Target, a DUF3168 domain-containing protein: MIDVTLNIANQLAEIVPDAIIYREQQEQSFEEPSFYIYEIQSNSKDELMDYQMRSHLYCVVWFPDSSLDDPGVKEQCENMRQKLLDEFSFIDGLQVKVLNKEAKINENTLNLTFKIRYRVTKPQENNQLKELQTNGGLKNG

Starting nanobody (both chains numbered sequentially): QLQLVESGGGLVQAGGSMRLSCAASRNIDFYMMGWHRQAPGKQRELVAKILKGLTFYADSVKGRFTISRDNTKNTVYLQMNSLKVEDTAVYYCAATNPFEETKYWGQGTQVTVSS

The predicted pose of the binder on its target:
């Protein structure tokens, strides 16, 4: 199973070391500054030769440090926008390009939307032990 | 166009509680929803905001106010406890999403906290 969100998070951590990164499974207050990653949409399309094309539309949100005034939150967001547009271009763990980047700043918060696409083989050949575990639902549930 | 309608405001004694609601005219799953307030003679200020399950609160309301959402009703709530006279204001619901630069506002609901 490919954890796309984790791969995105790892790539952001390479760009912004020591970043605090949240993902969409927790109801919580948060620390600033931080990233928040969530998926908007995904799909799969069967292709020739036992491949599937998978597509994901994601949003990465940046919350600046609102306790600072030099630089203030607007400048922090503008700096992060430039940094992500320049540097967030490839997901090493997936070996794919980051496509269709659009960055918008609303309410002193940066929102970056983008797509990624990658191919997988259809469910890999399984030895009997792996297939039994998968059919039992233990690996998915 | 997204429409937001606030309700639940009124008069309340200091130390009391009140719950505001903001009904949206369509699905709000990808919206950052928020509550702002404007006291007489003051600028509108952010009170709380929520994106999915992630919440933020202004320092003046932390521990007393709770923002929440019910996506099945397209509704955002503001639970206000331990109310103070300085919480008196018109409270506005607001919404933004990552695909638009438009910010949507409700009409506001008056909250008056009496001593």
């Amino acid at each position: 199973m490919i954890d796309v969100t984790l791969n995105i998070a790892n790539q952001l951590a390479e760009i912004v070391p020591d970043a605090i990164i949240y993902r969409e499974q927790q109801e919580q207050s948060f620390e600033e500054p931080s990233f928040y990653i969530y998926e908007i949409q995904s799909n799969s399309k069967d292709e020739l030769m036992d491949y599937q094309m998978r597509s994901h539309l994601y949003c990465v949100v940046w919350f600046p440090d609102s306790s600072l005034d030099d630089p203030g939150v607007k400048e922090q967001c503008e700096n992060m926008r430039q940094k992500l547009l320049d540097e967030f271009s490839f997901i090493d763990g997936l070996q794919v390009k980051v496509l269709n980047k659009e960055a918008k700043i609303n309410e002193n918060t940066l929102n970056l939307t983008f797509k990624i696409r990658y191919r997988v083989t259809k469910p890999q050949e399984n030895n009997q032990l792996k297939e039994l575990q998968t059919n039992g639902g233990l690996k998915n549930g | 166009q997204l429409q937001l309608v606030e309700s639940g405001g009124g008069l309340v004694q200091a130390g009391g509680s009140m719950r505001l609601s903001c009904a949206a005219s369509r699905n709000i799953d990808f919206y950052m929803m928020g509550w702002h307030r404007q006291a007489p003679g003051k600028q509108r200020e952010l009170v709380a905001k929520i994106l999915k399950g992630l919440t933020f609160y202004a320092d003046s309301v932390k521990g007393r106010f709770t923002i929440s959402r019910d996506n099945t009703k397209n509704t955002v709530y503001l639970q206000m406890n331990s109310l103070k006279v300085e919480d008196t204001a018109v409270y506005y619901c607001a919404a933004t999403n990552p695909f638009e630069e438009t910010k949507y506002w409700g009409q506001g609901t008056q909250v008056t906290v009496s001593s």

All structures and binding outcomes described here were computed rather than measured.

## Candidate 1: N97R and F99V

With N97R and F99V in CDR3, predicted binding was much weaker than for the starting design, the initial reference. Binder Phe99 had rested against target Ile40, Leu57 and Thr113, whereas Asn97 only grazed target Asn106. The candidate could not be placed reliably. Valine may have been too small for that largely nonpolar patch, although the arginine could also have contributed.

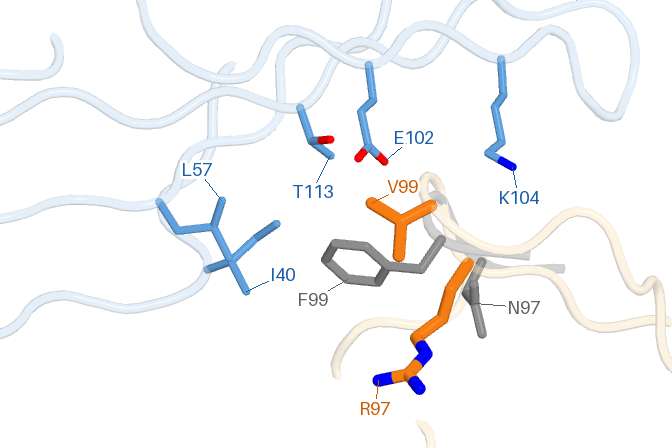
F99V and N97R near target Ile40, Leu57 and Thr113, with old side chains gray, new ones orange and target residues blue. Only one of the repeated predictions is pictured each time, with dashes for its possible hydrogen bonds; the discussion ignores those that don't recur across predictions.

## Candidate 2: P98Q and F99D

The CDR3 pair P98Q and F99D gave a far poorer predicted binder. Binder Pro98 had lain against target strand residues Cys59, Asn111 and Thr113, beside Phe99. No dependable binding mode emerged, plausibly because polar and charged groups are costly to bury in place of nonpolar rings.

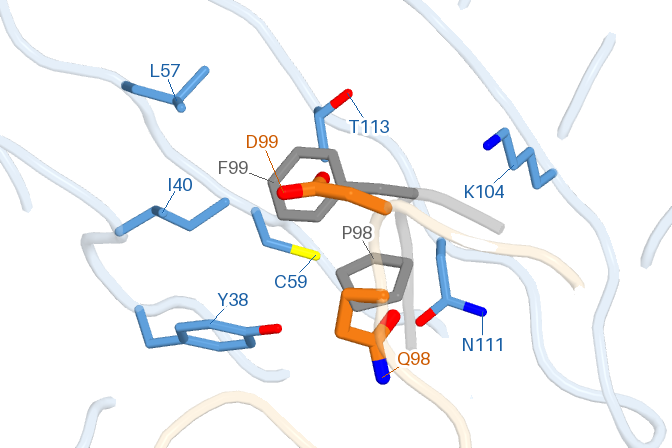
P98Q and F99D beside target Ile40, Cys59, Asn111 and Thr113.

## Candidate 3: F30P and F99Y

Combining F30P in CDR1 with F99Y had a strongly negative predicted effect. Binder Phe30 had contacted target Tyr38 and Ile40; the new complex was too uncertain to interpret. Proline could have distorted CDR1, or the tyrosine hydroxyl could have fitted poorly near target Ile40.

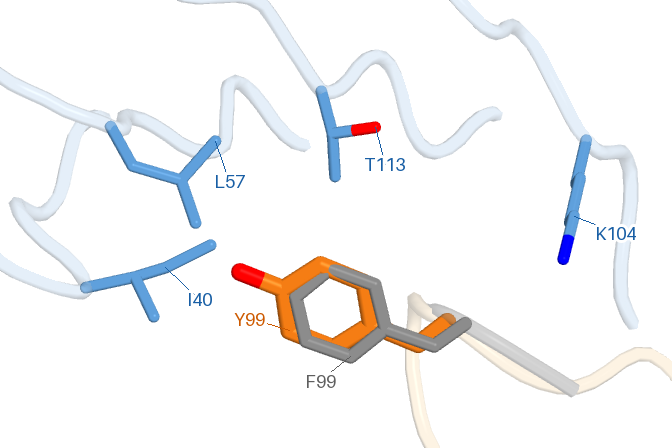
F99Y with target Ile40, Leu57 and Thr113.

## Candidate 4: F30L and K103Q

The modelled interface improved with F30L and the CDR3 substitution K103Q, and this candidate became the reference. Binder Leu30 kept the contact with target Ile40 but lost Tyr38. Gln103 replaced a salt bridge to target Glu107 with a hydrogen bond. Neither the ring nor the charge appeared essential, but the gain could not be assigned to either change.

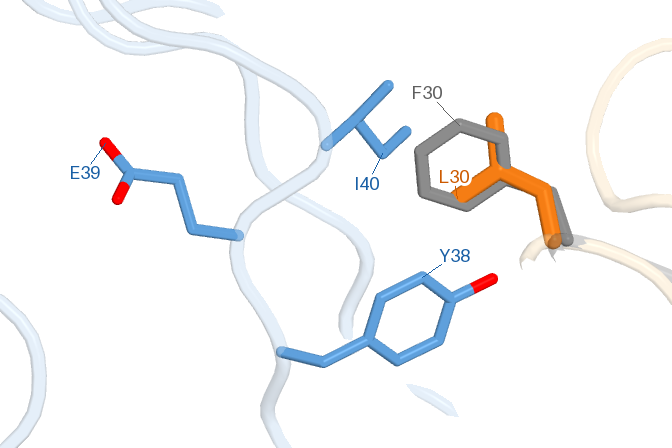
F30L next to target Tyr38 and Ile40.

## Candidate 5: P98W and Q103H

P98W with Q103H was far inferior to the new reference by the score. No reliable placement showed what became of Pro98's contacts or Gln103's hydrogen bond to target Glu107. Tryptophan may have crowded the target strands or removed a useful backbone constraint, though histidine's share was unresolved.

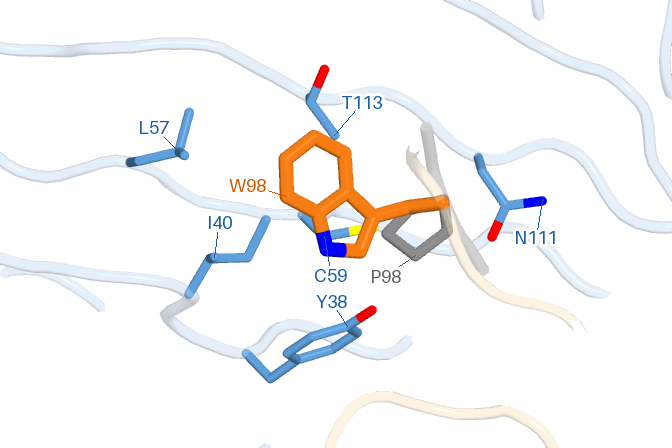
P98W facing target Cys59, Asn111 and Thr113.

## Candidate 6: L54I and P98E

Predicted binding was much weaker after L54I in CDR2 and P98E. Binder Leu54 had nestled among target Tyr22, Gln28, Phe30, Tyr36 and Phe63, and the new contacts could not be established. Isoleucine preserved hydrophobicity, so exchanging Pro98 for a charged residue seemed the more disruptive change.

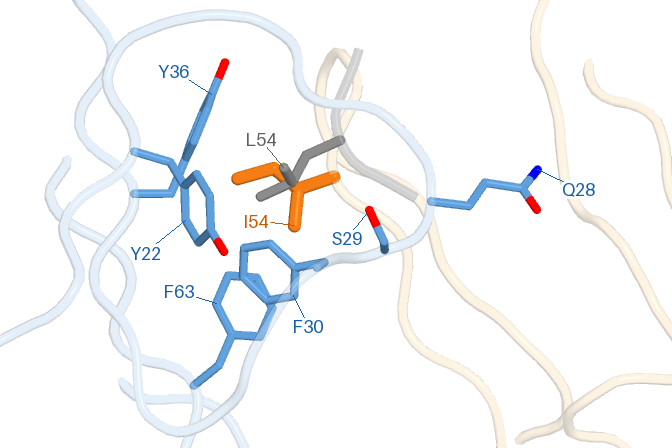
L54I among target Tyr22, Phe30, Tyr36 and Phe63.

## Candidate 7: L54V and F99Y

L54V and F99Y together produced a much poorer predicted binder, with no trustworthy bound arrangement. Valine shortened the side chain facing the target's aromatic cluster, while tyrosine added a hydroxyl to the ring that had met target Ile40 and Leu57. F99Y also featured in candidate 3, which implicated it without isolating it.

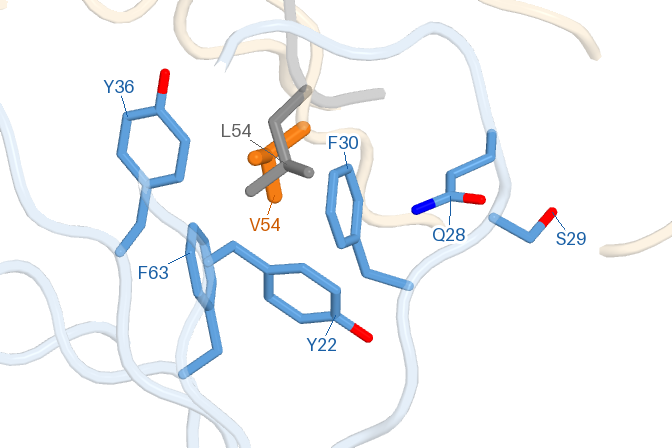
L54V among target Tyr22, Phe30, Tyr36 and Phe63.

## Candidate 8: L30W and F56Y

The modelled interface deteriorated with L30W and the CDR2 substitution F56Y. Binder Trp30 traded the contact with target Ile40 for a backbone hydrogen bond to Tyr38. Tyr56 retained target Phe30 and added Glu32, while binder Met32 reached target Thr109. These additions may not have offset the lost nonpolar contact.

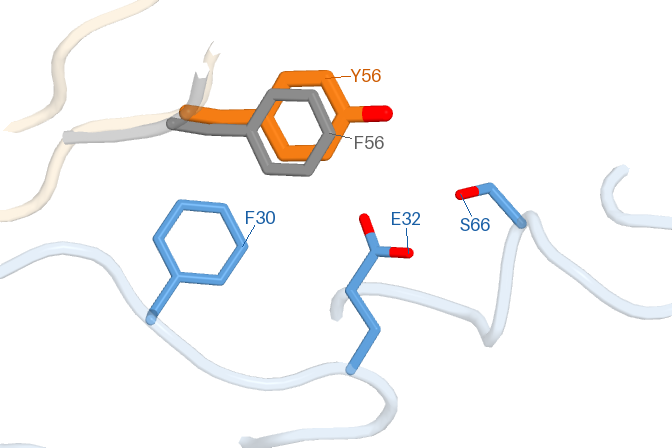
F56Y alongside target Phe30 and Glu32.

## Candidate 9: L30N and T55I

The predicted effect of L30N with T55I in CDR2 was negative. Binder Asn30 still met target Ile40, though an amide suits that hydrocarbon less well. Thr55 had formed a main-chain hydrogen bond with target Gln28; Ile55 lost it and only brushed target Phe30, suggesting a shifted loop.

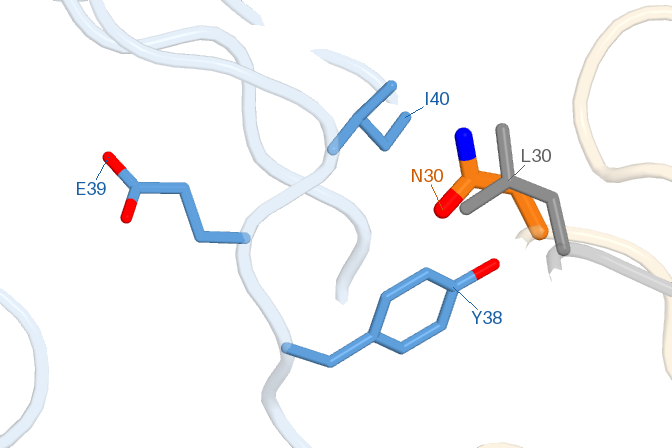
L30N next to target Tyr38 and Ile40.

## Candidate 10: K49H and F99Q

K49H in CDR2 and F99Q made predicted binding far weaker. Binder Lys49 had only skirted target Phe30, Phe63, Glu107 and Thr109, whereas Phe99 had sat against the Ile40 patch. The candidate's position was uncertain, but losing the phenyl ring was the likelier cause.

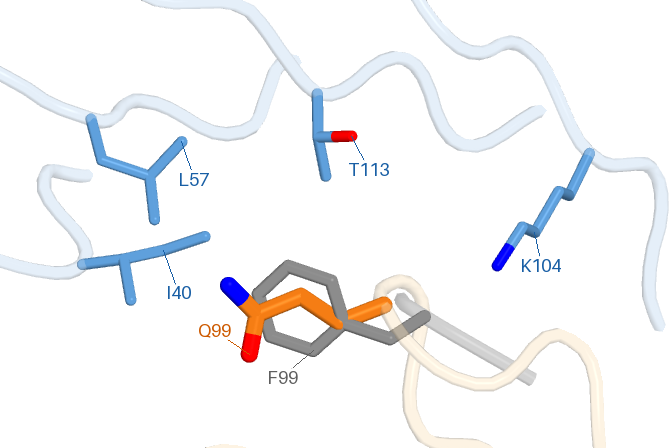
F99Q with target Ile40, Leu57 and Thr113.

## Candidate 11: L30I and L51D

By the score, L30I with L51D in CDR2 was greatly inferior. Binder Leu30 had contacted target Ile40, and Leu51 target Tyr36. No credible complex was obtained. A carboxylate against an aromatic strand surface probably cost more than exchanging leucine for its isomer.

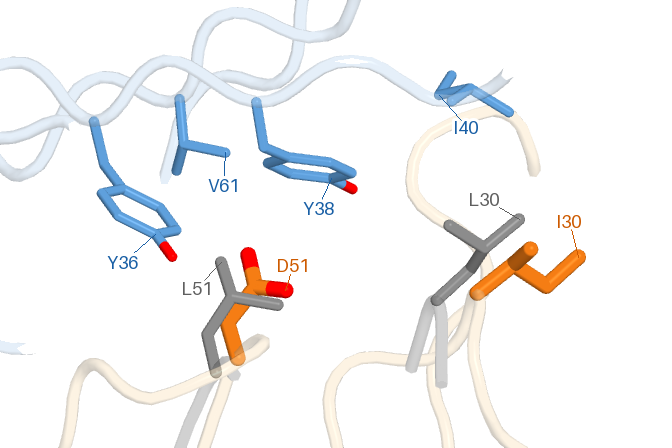
L51D and L30I near target Tyr36, Tyr38 and Ile40.

## Candidate 12: L51V and G53T

L51V and G53T, both in CDR2, yielded a poorer predicted binder. Val51 kept target Tyr36 and added Tyr38. Thr53 hydrogen-bonded to target Glu24's backbone and Tyr36, and binder Lys49 to target Thr109. However, target Gln28 lost its main-chain bonds to binder positions 53 and 55 and its contact with Leu54. That backbone pairing, perhaps enabled by glycine's flexibility, seemed worth more than the new bonds.

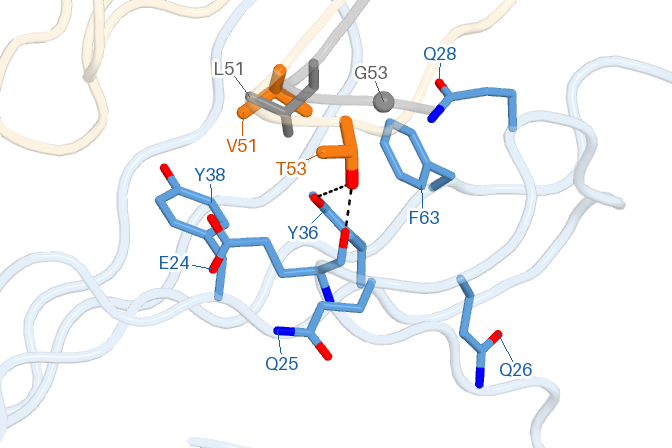
G53T and L51V with target Glu24, Gln28, Tyr36 and Tyr38.

## Candidate 13: L54G and E101T

With L54G and the CDR3 substitution E101T, the modelled interface deteriorated sharply. Binder Leu54 had occupied the aromatic cluster, while Glu101 had contacted target Lys104 and made a backbone hydrogen bond to Asn106. Without a reliable structure, the loss of hydrophobic bulk could not be separated from the loss of charge near a lysine.

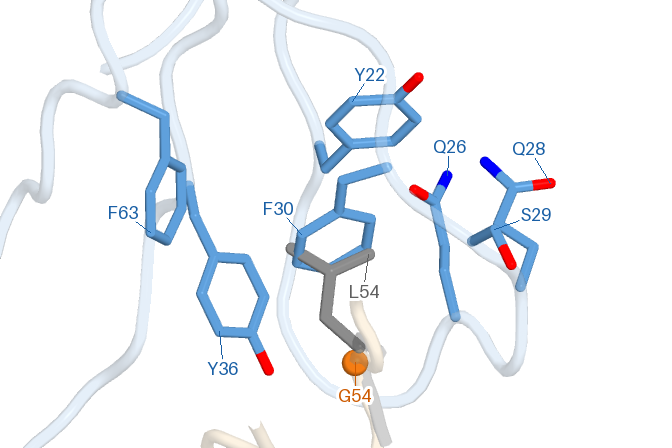
L54G among target Tyr22, Gln28, Phe30, Tyr36 and Phe63.

## Candidate 14: T96S and N97S

Predicted binding was stronger with T96S and N97S in CDR3, and both entered the reference. Ser96 preserved threonine's contact with target Asn106, which Ser97 lightly touched; Asn97 had lacked a consistent partner. Binder Met32 also gained target Thr109. Smaller side chains may have let the loop settle against the strand.

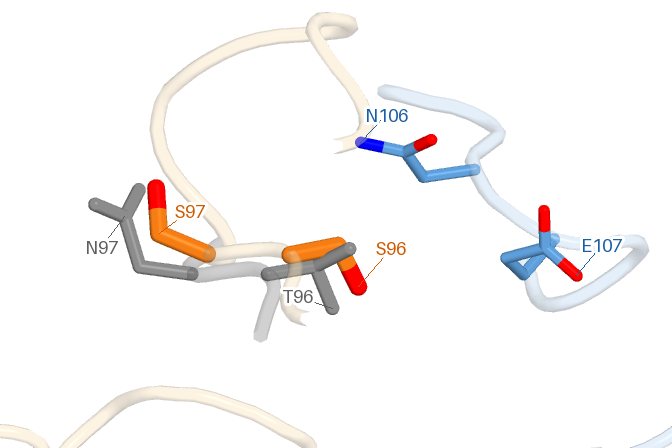
T96S and N97S beside target Asn106 and Glu107.

## Candidate 15: M32L and L54G

M32L in CDR1 and L54G gave a better predicted binder, which became the reference. Leu32 maintained methionine's contacts with target Phe63 and Thr109, while Gly54 largely relinquished target Phe30 and Tyr36. Binder Lys49 gained contact with target Phe30 and a salt bridge to Glu32, and binder Leu51 a backbone hydrogen bond to target Tyr36. CDR2 had possibly reseated. In hindsight, candidate 13 pointed toward E101T, although the sequence backgrounds differed.

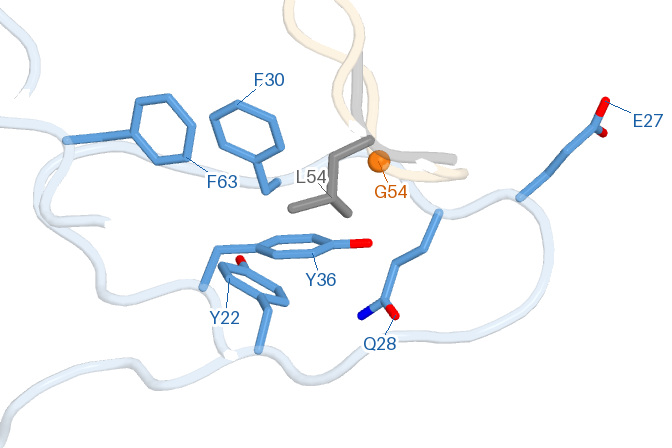
L54G near target Gln28, Phe30 and Tyr36.

## Candidate 16: K52R and F56K

The CDR2 substitutions K52R and F56K had a large negative predicted effect. Arg52 retained target Tyr36, Tyr38 and the Glu24 salt bridge, and Lys56 still met target Phe30 and Glu32. Binder Leu32 lost target Phe63, but the contacts scarcely explained so large a decline. Lysine may have replaced ring-to-ring packing poorly.

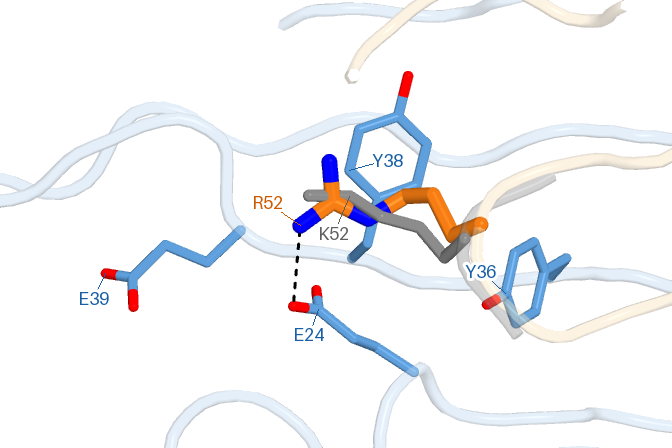
K52R with target Glu24, Tyr36 and Tyr38.

## Final design and target preferences

Candidate 15 ranked best overall, with far stronger predicted binding than the start and a confidently modelled interface. It carried F30L, M32L, L54G, T96S, N97S and K103Q.

Final sequence: QLQLVESGGGLVQAGGSMRLSCAASRNIDLYLMGWHRQAPGKQRELVAKILKGGTFYADSVKGRFTISRDNTKNTVYLQMNSLKVEDTAVYYCAASSPFEETQYWGQGTQVTVSS

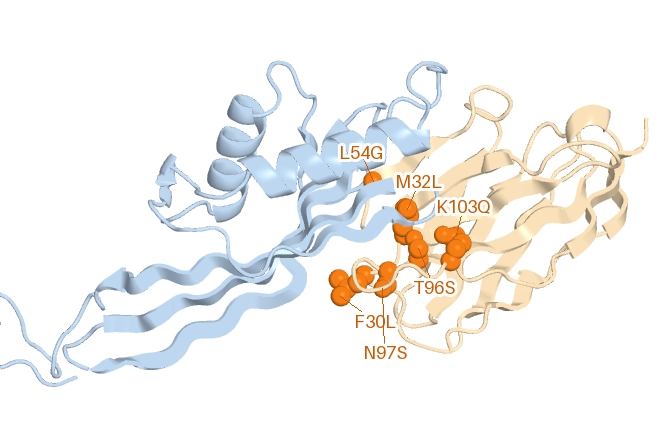
The final complex, with the target pale blue, the binder pale orange and side chains differing from the start as orange spheres.

Because substitutions came in pairs, individual preferences remained inferences. The predictions favored nonpolar side chains against the target's strands: binder Pro98 at target Asn111, Phe99 at Ile40 and Thr113, Leu51 at Tyr36, Tyr38, Val61 and Phe63, Leu30 at Tyr38, and Leu32 at Phe63 and Thr109.

Along the target's loop, they favored backbone pairing of binder Gly53 and Thr55 with Gln28, binder Phe56 against target Phe30, and salt bridges from binder Lys49 and Lys52 to target Glu32 and Glu24, respectively. In CDR3, the preferred design had small serines at 96 and 97, backbone hydrogen bonds to target Asn106, acidic Glu101 paired with target Arg81, and neutral Gln103 beside target Glu107. Binder position 54 needed no side chain in that setting.

The predictions disfavored every candidate that replaced binder Pro98 or Phe99, even with tyrosine at 99. Combinations placing aspartate at 51, threonine at 53 or 101, isoleucine at 55, tryptophan or asparagine at 30, or arginine at 52 with lysine at 56 also ranked lower.